# Side-chain and backbone contacts at a nanobody–thioredoxin interface

The surface around the active-site cysteines of thioredoxin poses a mixed chemical problem. Tryptophan, proline and methionine side chains offer nonpolar area to bury, while nearby loops expose backbone groups that need hydrogen-bond partners once water is displaced. A binder has to accommodate both.

Thioredoxin target: MTTKQQFNNFAEMISGADVPVLVDFYAAWCGPCQMMAPILEQVNERLKSKIRIVKIDTDKYPQLASQYQIHALPTLVLFKQGQPVDRIEGVVPAPNLIEHLQALI

Starting nanobody (VHH): QLQLQESGPGLVKPSETLSLTCTVSGGSITDEEDLWGWIRQPPGKGLEWIGHIFVSGTANYEPSLENRVTISVDTSKNQFSLKLSSVTAADTAVYYCARGHLSGRGPHRGQGTLVTVSS

Predicted complex (target, then binder):
């Protein structure tokens, strides 16, 4: 799959979603990302019908990470109607993240 | 520049303990928000997180390894270490030490060292 095809497929998935999409840009070896994983499970349990969580492995999709200027791991990007509307870098406690997302979705 | 160097035996017998040390240079093990971690890559597989430790002594481990793994820090030597007990051939991998931070800023990773579990 070409870099252009990867970006187009991602953009189509984001634009076609019927709810906001929270994208977790991560790497499997990243310690802070491992701390964020259970936090995102709590977010998903609380907001599951109102948000869709998608995880993007930046080692598998480095060109996609570059397109969105991912410079920290983990980086969360919230998309609404195909457009990035918020960005969160690093580890954030679940209550804080849930409250923050509820204000935006 | 921060540098991380793995050291330890490259060959470990089944049922024994795998033991590695990471020596940190160009920086210090002092920041409470730094994560000093171990990762590995088994042959033909992706990278796997093993665990990490904060300077406070608080550690987090991959749940499937939790009962066999200990990560420790020695600030006086500017080192942190991995012990993985009861190894089998499945533990053969390239092992890397790594530094992360709660802010998510760019991680540093060692060159890696191959550890083979074999009779």
């Amino acid at each position: 799959m070409t870099t252009k095809q990867q970006f187009n497929n991602f953009a189509e998935m984001i634009s076609g979603a019927d709810v906001p999409v929270l994208v977790d840009f991560y790497a499997a070896w990243c310690g802070p990302c491992q701390m964020m994983a259970p936090i995102l499970e709590q977010v998903n349990e609380r907001l599951k019908s109102k948000i869709r969580i998608v995880k993007i492995d930046t080692d598998k999709y480095p060109q996609l990470a570059s397109q969105y200027q991912i410079h920290a791991l983990p980086t969360l990007v919230l998309f609404k109607q195909g457009q990035p509307v918020d960005r969160i870098e690093g580890v954030v406690p679940a209550p804080n993240l849930i409250e923050h997302l509820q204000a935006l979705i | 520049q921060l540098q991380l160097q793995e050291s330890g035996p490259g060959l470990v017998k089944p049922s024994e303990t795998l033991s590695l040390t990471c020596t940190v240079s160009g920086g210090s093990i002092t920041d409470e928000e730094d994560l000093w971690g171990w990762i590995r890559q088994p042959p033909g597989k992706g990278l796997e997180w093993i665990g990490h430790i904060f300077v406070s002594g608080t550690a987090n481990y991959e749940p499937s390894l939790e009962n066999r793994v200990t990560i420790s820090v020695d600030t006086s030597k500017n080192q942190f270490s991995l012990k993985l007990s009861s190894v089998t051939a499945a533990d053969t991998a390239v092992y890397y030490c790594a530094r992360g931070h709660l802010s998510g800023r760019g991680p540093h990773r060692g060159q890696g060292t191959l550890v083979t579990v074999s009779s």

All structures and binding outcomes described here were computed, and none was measured. Residues are numbered sequentially along each chain, without an antibody numbering scheme. Each mutant was made from, and compared with, the current lead, meaning the best design up to that point. Substitutions always refer to the binder.

In the starting model, binder framework residues I39 and L47, together with P107 of CDR3, lay against target W29, and binder W49 met target Q34. L35 of CDR1 covered target G31 and P32, while H52 and F54 of CDR2 and L102 of CDR3 gathered around target M35. Binder L102 and G104 formed main-chain hydrogen bonds with target V91 and L73, respectively.

## CDR3 and the flanking CDR loops

Predicted affinity following G100I/G104T turned out far lower. Binder G100 had grazed target P32, and G104 had paired with the backbone of target L73. With β-branched residues at both positions, the nanobody could not be placed reliably. Added bulk or reduced backbone freedom may have been responsible, at either site.

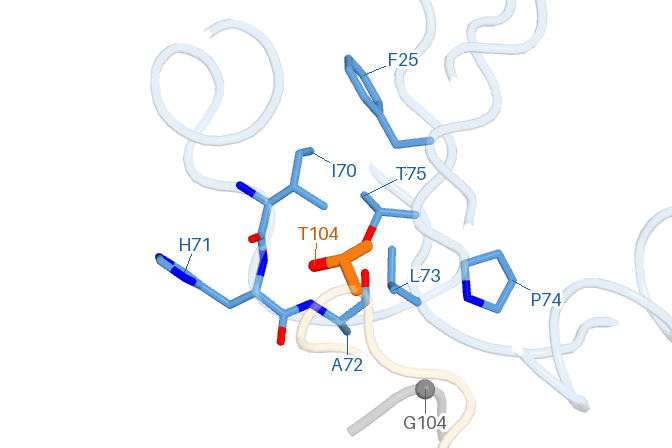
G104T laid onto the earlier design's pose, with the old residue in gray, the new side chain in orange and target residues, including A72, L73 and P74, in blue. In every panel, a dashed line is a polar contact in that particular model; the text follows the consensus of the predictions, so the two can differ.

The L35I/G104S mutant was expected to be much less able to bind. Isoleucine kept the nonpolar character of the binder residue facing target G31 and P32, and serine added only a small side chain opposite target L73. Even so, no dependable complex emerged, suggesting that at least one position was sensitive to modest changes in shape.

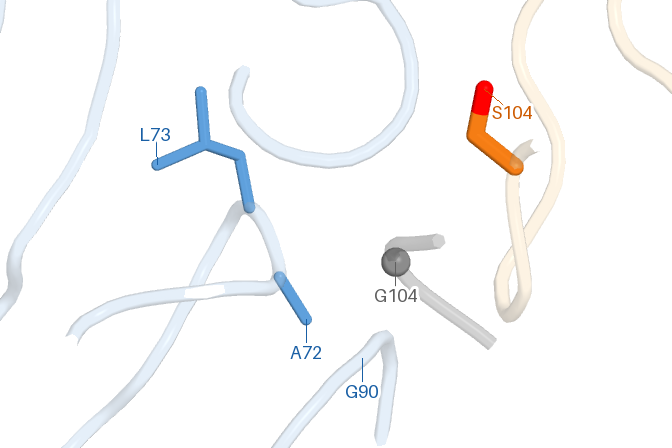
G104S superimposed on the earlier pose, beside target A72, L73 and G90.

With L102D/S103N, the binder fell far short of the current lead in modelled binding. Binder L102 had rested on target M35 and V91, whereas S103 had only brushed target A72, E89 and G90. The mutant had no well-defined binding mode. A carboxylate is costly to bury between methionine and valine, making L102D a plausible cause, although it was not tested alone.

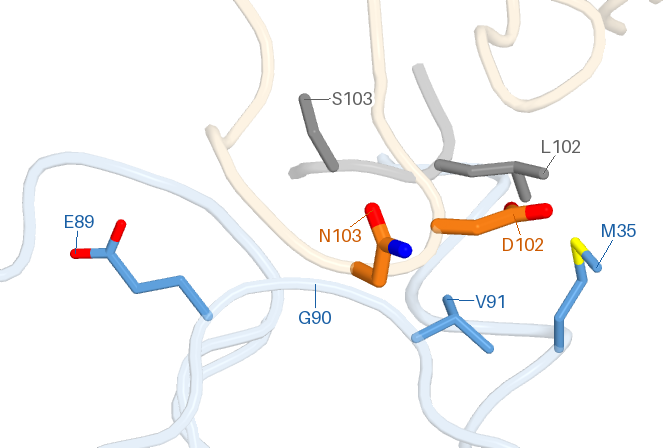
L102D/S103N with target M35, E89, G90 and V91.

For L35E/G104V, the prediction was sharply reduced binding. Glutamate put a charge where leucine had covered target G31 and P32, and valine added a branched side chain at the backbone link to target L73. Either could have disrupted the fit, but the complex was too uncertain to show new contacts.

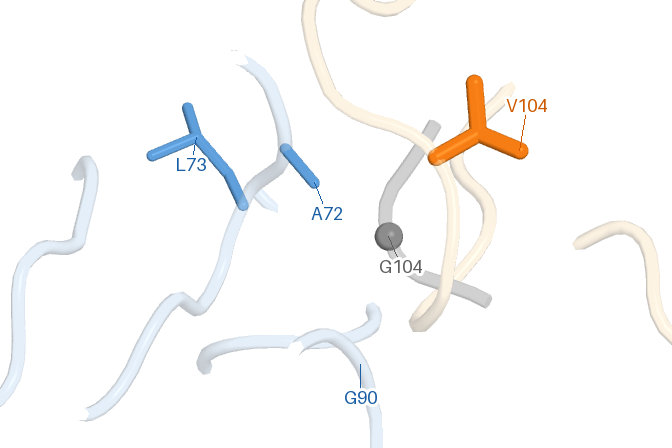
G104V laid onto the earlier pose, near target A72, L73 and G90.

Computed affinity after L35K/F54Y was much lower. Lysine brought a positive charge to the nonpolar contact with target G31 and P32, while tyrosine added a hydroxyl to the ring that had leaned on target M35. No reliable arrangement was found, so the seemingly conservative aromatic change could not be judged separately.

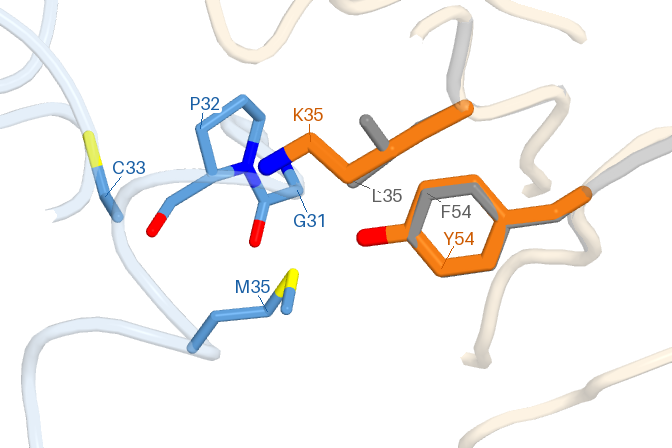
L35K/F54Y superimposed on the earlier pose, with target G31, P32, C33 and M35.

L35Q/G100V was predicted to leave the nanobody far less able to bind. Both original residues had bordered target P32, the leucine closely and the glycine lightly, and the mutant lacked a settled orientation. A polar amide may have been a poor replacement for leucine against the proline ring, and valine may also have distorted CDR3.

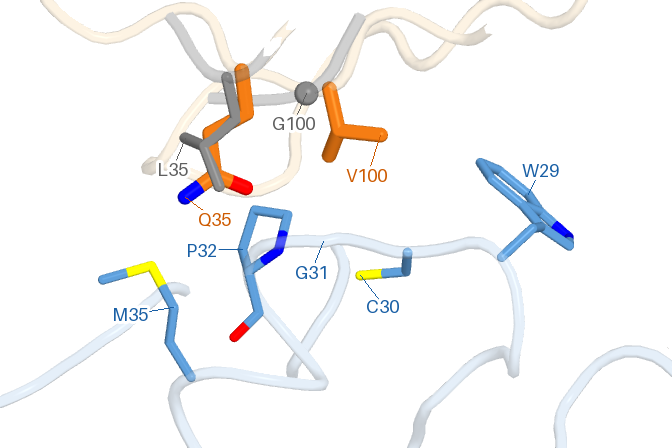
L35Q/G100V with target W29, C30, G31, P32 and M35.

## The loops around target W29 and M35

The H101T/P107G mutant underperformed the current lead by a wide predicted margin. Threonine preserved the glancing contact that binder H101 had made with target P32, but glycine lost the proline's contact with target W29. Removing the proline ring takes away both nonpolar surface and a backbone restraint, though the histidine might also have helped to shape the loop.

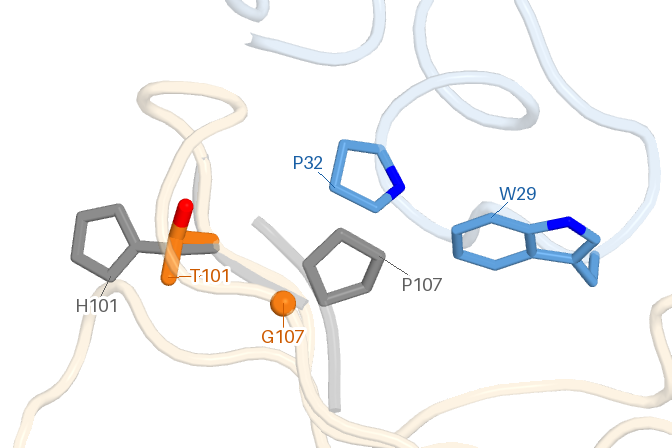
H101T/P107G with target W29 and P32.

The computed effect of F54E/L102V was a large loss of binding. Binder F54 and L102 had both pressed against target M35, with L102 also reaching target V91. Making one charged and the other shorter probably stripped nonpolar cover from the methionine, although no trustworthy complex was available to confirm this.

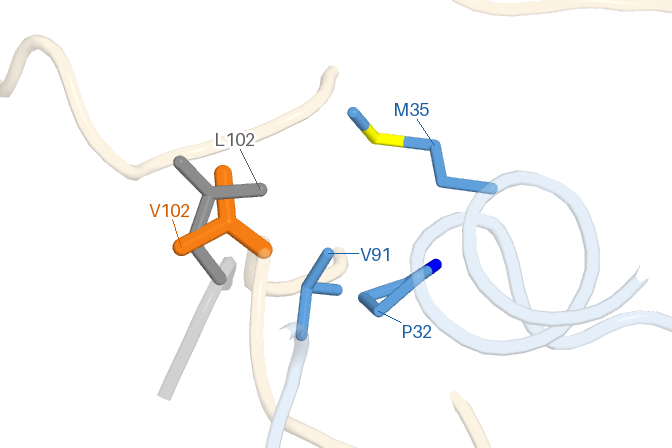
L102V laid onto the earlier pose, with target P32, M35 and V91.

Modelled affinity following S103K/R105V dropped steeply. Binder S103 and R105 had made only marginal contacts, both near target A72, yet the mutant could not be positioned with any certainty. Those light contacts did not explain so large an effect.

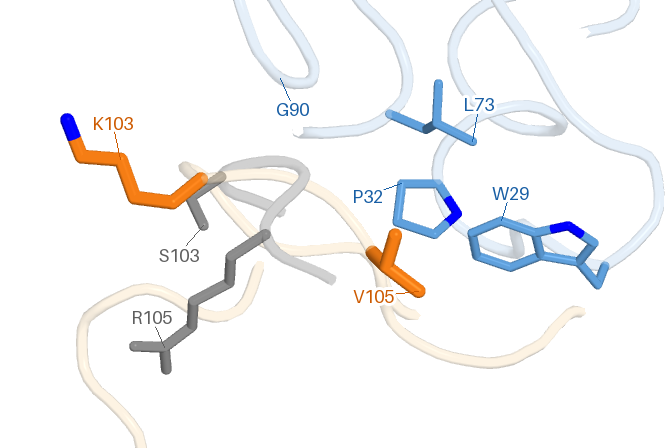
S103K/R105V with target W29, P32, L73 and G90.

The G104A/P107I mutant was expected to be less able to bind, though the decline was smaller than the preceding ones. Isoleucine maintained contact with target W29, and binder W49 gained contact with target G31. Alanine, however, lost the main-chain hydrogen bond to target L73 and merely skimmed that residue and target A72, P74 and G90. Even a methyl group may have been enough to hold the backbones apart.

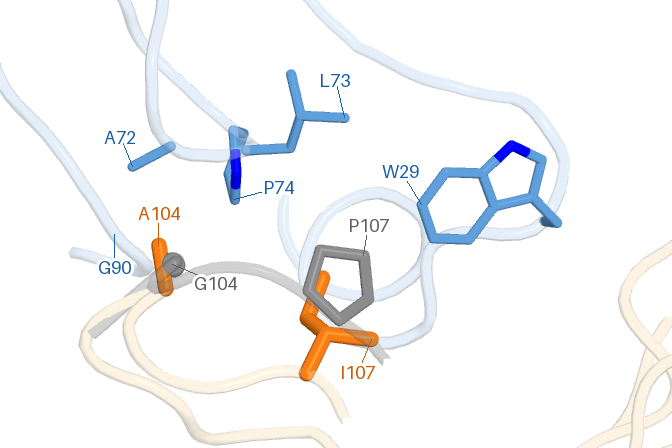
G104A/P107I with target W29, A72, L73, P74 and G90.

With L35K/P107N, predicted binding fell far below that of the current lead, which was still the starting nanobody. Nonpolar residues facing target G31, P32 and W29 had been exchanged for charged or polar ones, and no credible binding geometry remained. This was consistent with the cost of removing water from polar groups without supplying new partners.

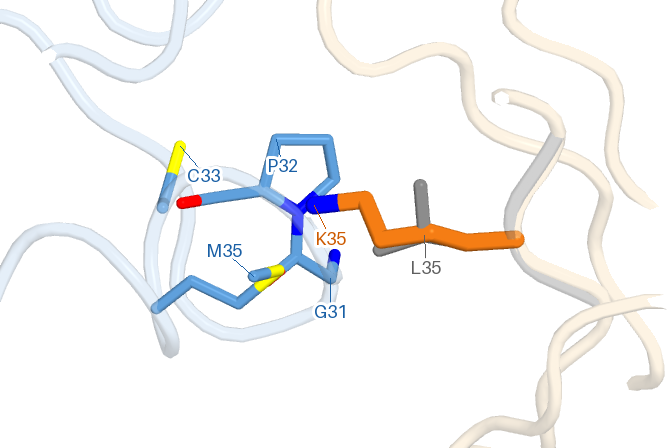
L35K superimposed on the earlier pose, near target G31, P32, C33 and M35.

## The interface rim and the active-site segment

For D31N/G106R, the prediction was enhanced binding. Neither binder position touched the target consistently before or after substitution, although binder W49 gained contact with target G31. The pair made the nanobody more positive and replaced a flexible glycine, so an indirect effect was possible, but the contacts did not establish a cause. Both substitutions were carried forward in the new lead.

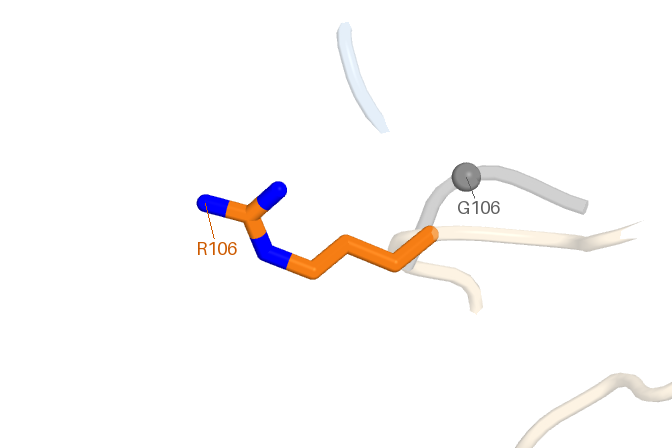
G106R, with no target residue near enough to be drawn.

Computed affinity after L35W/S103Y turned out far lower. In the current lead, binder L35 lay on target G31 and P32, and S103 formed a main-chain hydrogen bond with target G90. With large aromatic rings at both sites, the complex was no longer well defined. Tryptophan is largely nonpolar, so crowding at one or both positions seemed a likelier explanation than polarity.

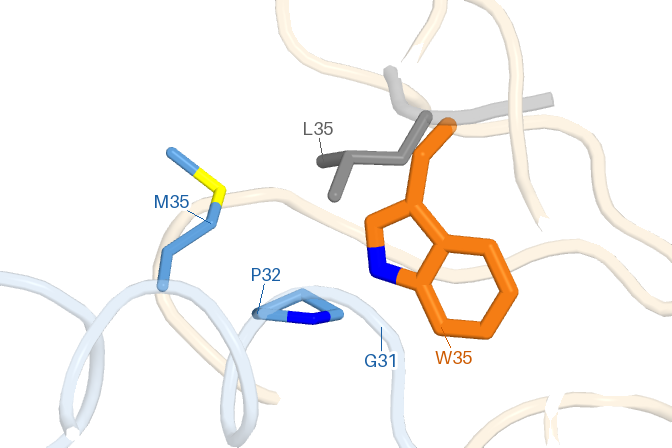
L35W with target G31, P32 and M35.

G100E/R105K was predicted to leave the nanobody better able to bind. Binder G100 had made no persistent contact in the current lead, whereas glutamate lay along target C30 and P32 and formed a hydrogen bond to the backbone of target G31. That glycine sits at the start of a helix, where free backbone NH groups commonly welcome a carboxylate. Lysine at binder position 105 only brushed target A72, as arginine had, and binder L35 lost its contact with target G31. The new contacts pointed to glutamate as the likelier contributor, but it was not isolated. Both substitutions joined the current lead.

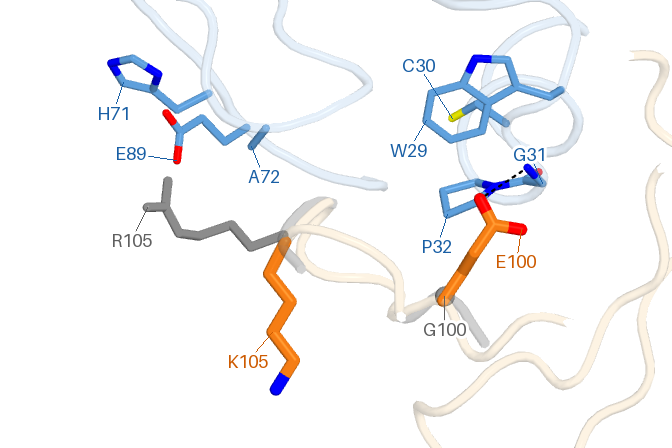
G100E/R105K with target residues including C30, G31, P32 and A72.

## The CDR3 backbone and its neighbours

The E100D/G104S mutant greatly underperformed the current lead in modelled binding. Aspartate, one methylene shorter than glutamate, still met target P32 but lost both the contact with target C30 and the hydrogen bond to target G31. Serine lost the backbone link to target L73, and the adjacent bond between binder S103 and target G90 also disappeared. A disturbance at position 104 thus appeared to spread along the loop.

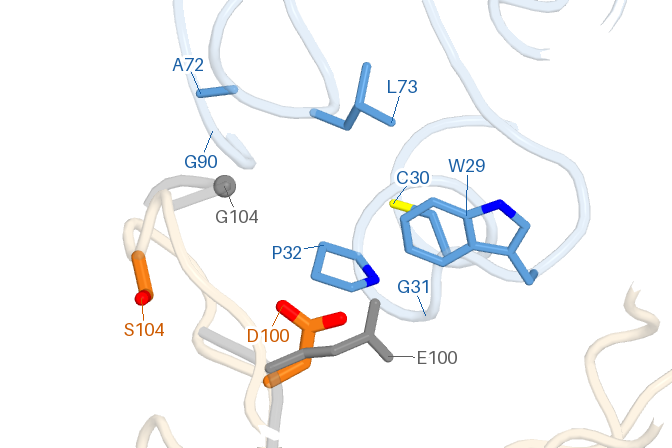
E100D/G104S with target residues including C30, G31, P32, L73 and G90.

For E100D/P107G, the prediction was essentially unchanged binding, and the current lead was retained. Aspartate again kept only its contact with target P32, and glycine gave up the contact with target W29. In possible compensation, binder L35 regained target G31, while binder K105 settled against target A72 and formed a salt bridge with target E89. Because E100D was tolerated here, G104S was the more probable cause of the preceding loss. The result also showed that proline at binder position 107 was dispensable in this background.

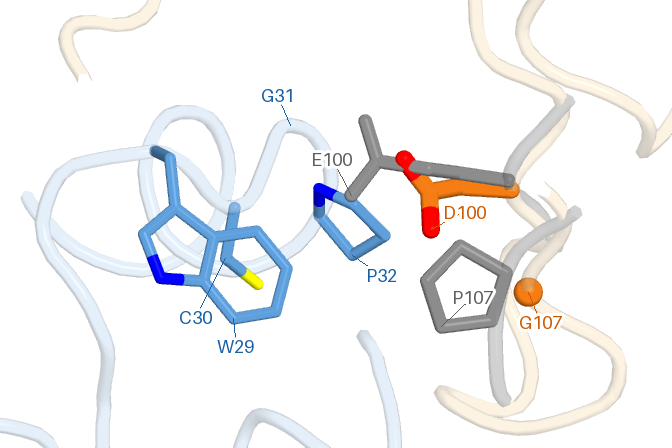
E100D/P107G with target W29, C30, G31 and P32.

Predicted affinity following H52N/G104Y was much lower. The smaller asparagine only grazed target G31 and M35, where histidine had fitted closely, although binder L35 and N60 gained contact with that methionine. Tyrosine made little contact with target A72 and L73 despite its size, and the main-chain bonds to target L73 and G90 were lost. The ring seemed to displace the loop without supplying useful packing.

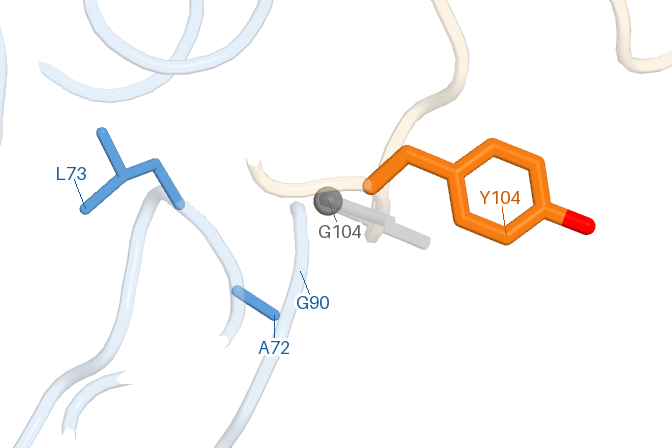
G104Y with target A72, L73 and G90.

The S103N/G104V mutant was expected to be far less able to bind. The backbone hydrogen bonds to target G90 and L73 gave way to faint contacts, between asparagine and target V91 and between valine and target A72. Both new residues possess the same main-chain bonding groups as the old ones, so the loss probably reflected a change in loop position or conformation.

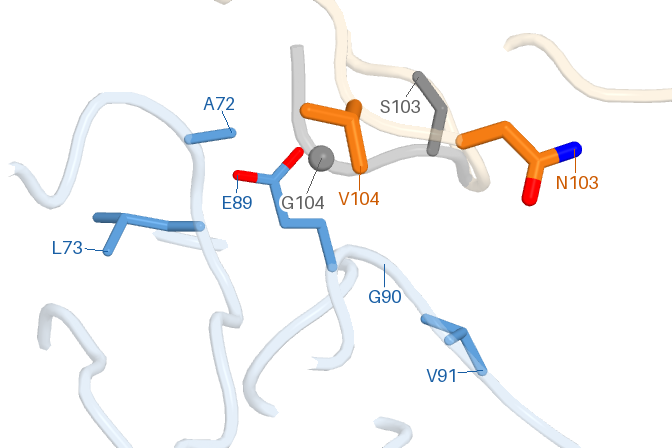
S103N/G104V with target A72, L73, E89, G90 and V91.

## The assembled interface

The best design overall carried D31N/G100E/R105K/G106R. It was predicted to bind far better than the starting nanobody, and its interface was modelled with confidence.

Final nanobody: QLQLQESGPGLVKPSETLSLTCTVSGGSITNEEDLWGWIRQPPGKGLEWIGHIFVSGTANYEPSLENRVTISVDTSKNQFSLKLSSVTAADTAVYYCAREHLSGKRPHRGQGTLVTVSS

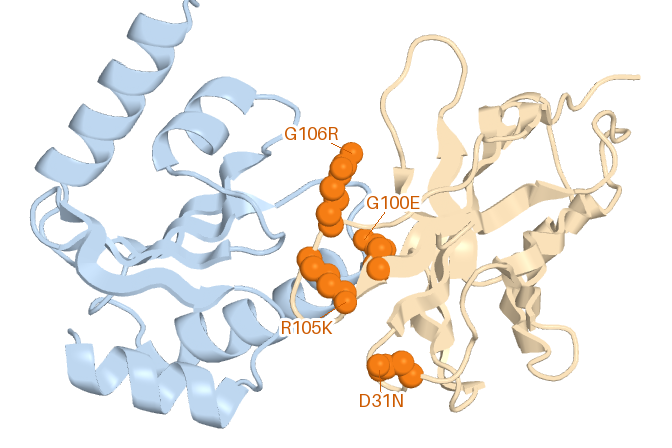
The whole final complex, with the target in pale blue, the binder in pale orange and the side chains that differ from the start as orange spheres.

The predictions favored a binder whose CDR3 backbone, at L102, S103 and G104, paired with target V91, G90 and L73, respectively. Glycine was the preferred residue at position 104. Every mutant carrying alanine, serine, threonine, valine or tyrosine there had weaker predicted binding, although each also bore a second substitution. With the same caveat, serine was favored over larger residues at position 103.

Around this backbone pairing, the models favored nonpolar or aromatic cover: binder L35 on target P32, binder H52, F54 and L102 around target M35, and binder I39, L47, W49 and P107 against target W29. The framework residues were never varied, and the need for P107 appeared to depend on context. No mutant replacing L35 held up, whether the new residue was charged, polar, β-branched or bulky, and the same was true of those that charged or shortened the side chains around target M35.

At binder position 100, the predictions favored glutamate, which was long enough to reach the backbone of target G31. Aspartate fell short of that bond and was tolerated only in a mutant that gained other contacts. Binder N31, K105 and R106 accompanied the predicted gains without a clear direct role. The changes to avoid, on this evidence, were added bulk where the backbones meet and charge or altered shape at the leucines covering the target's nonpolar surface.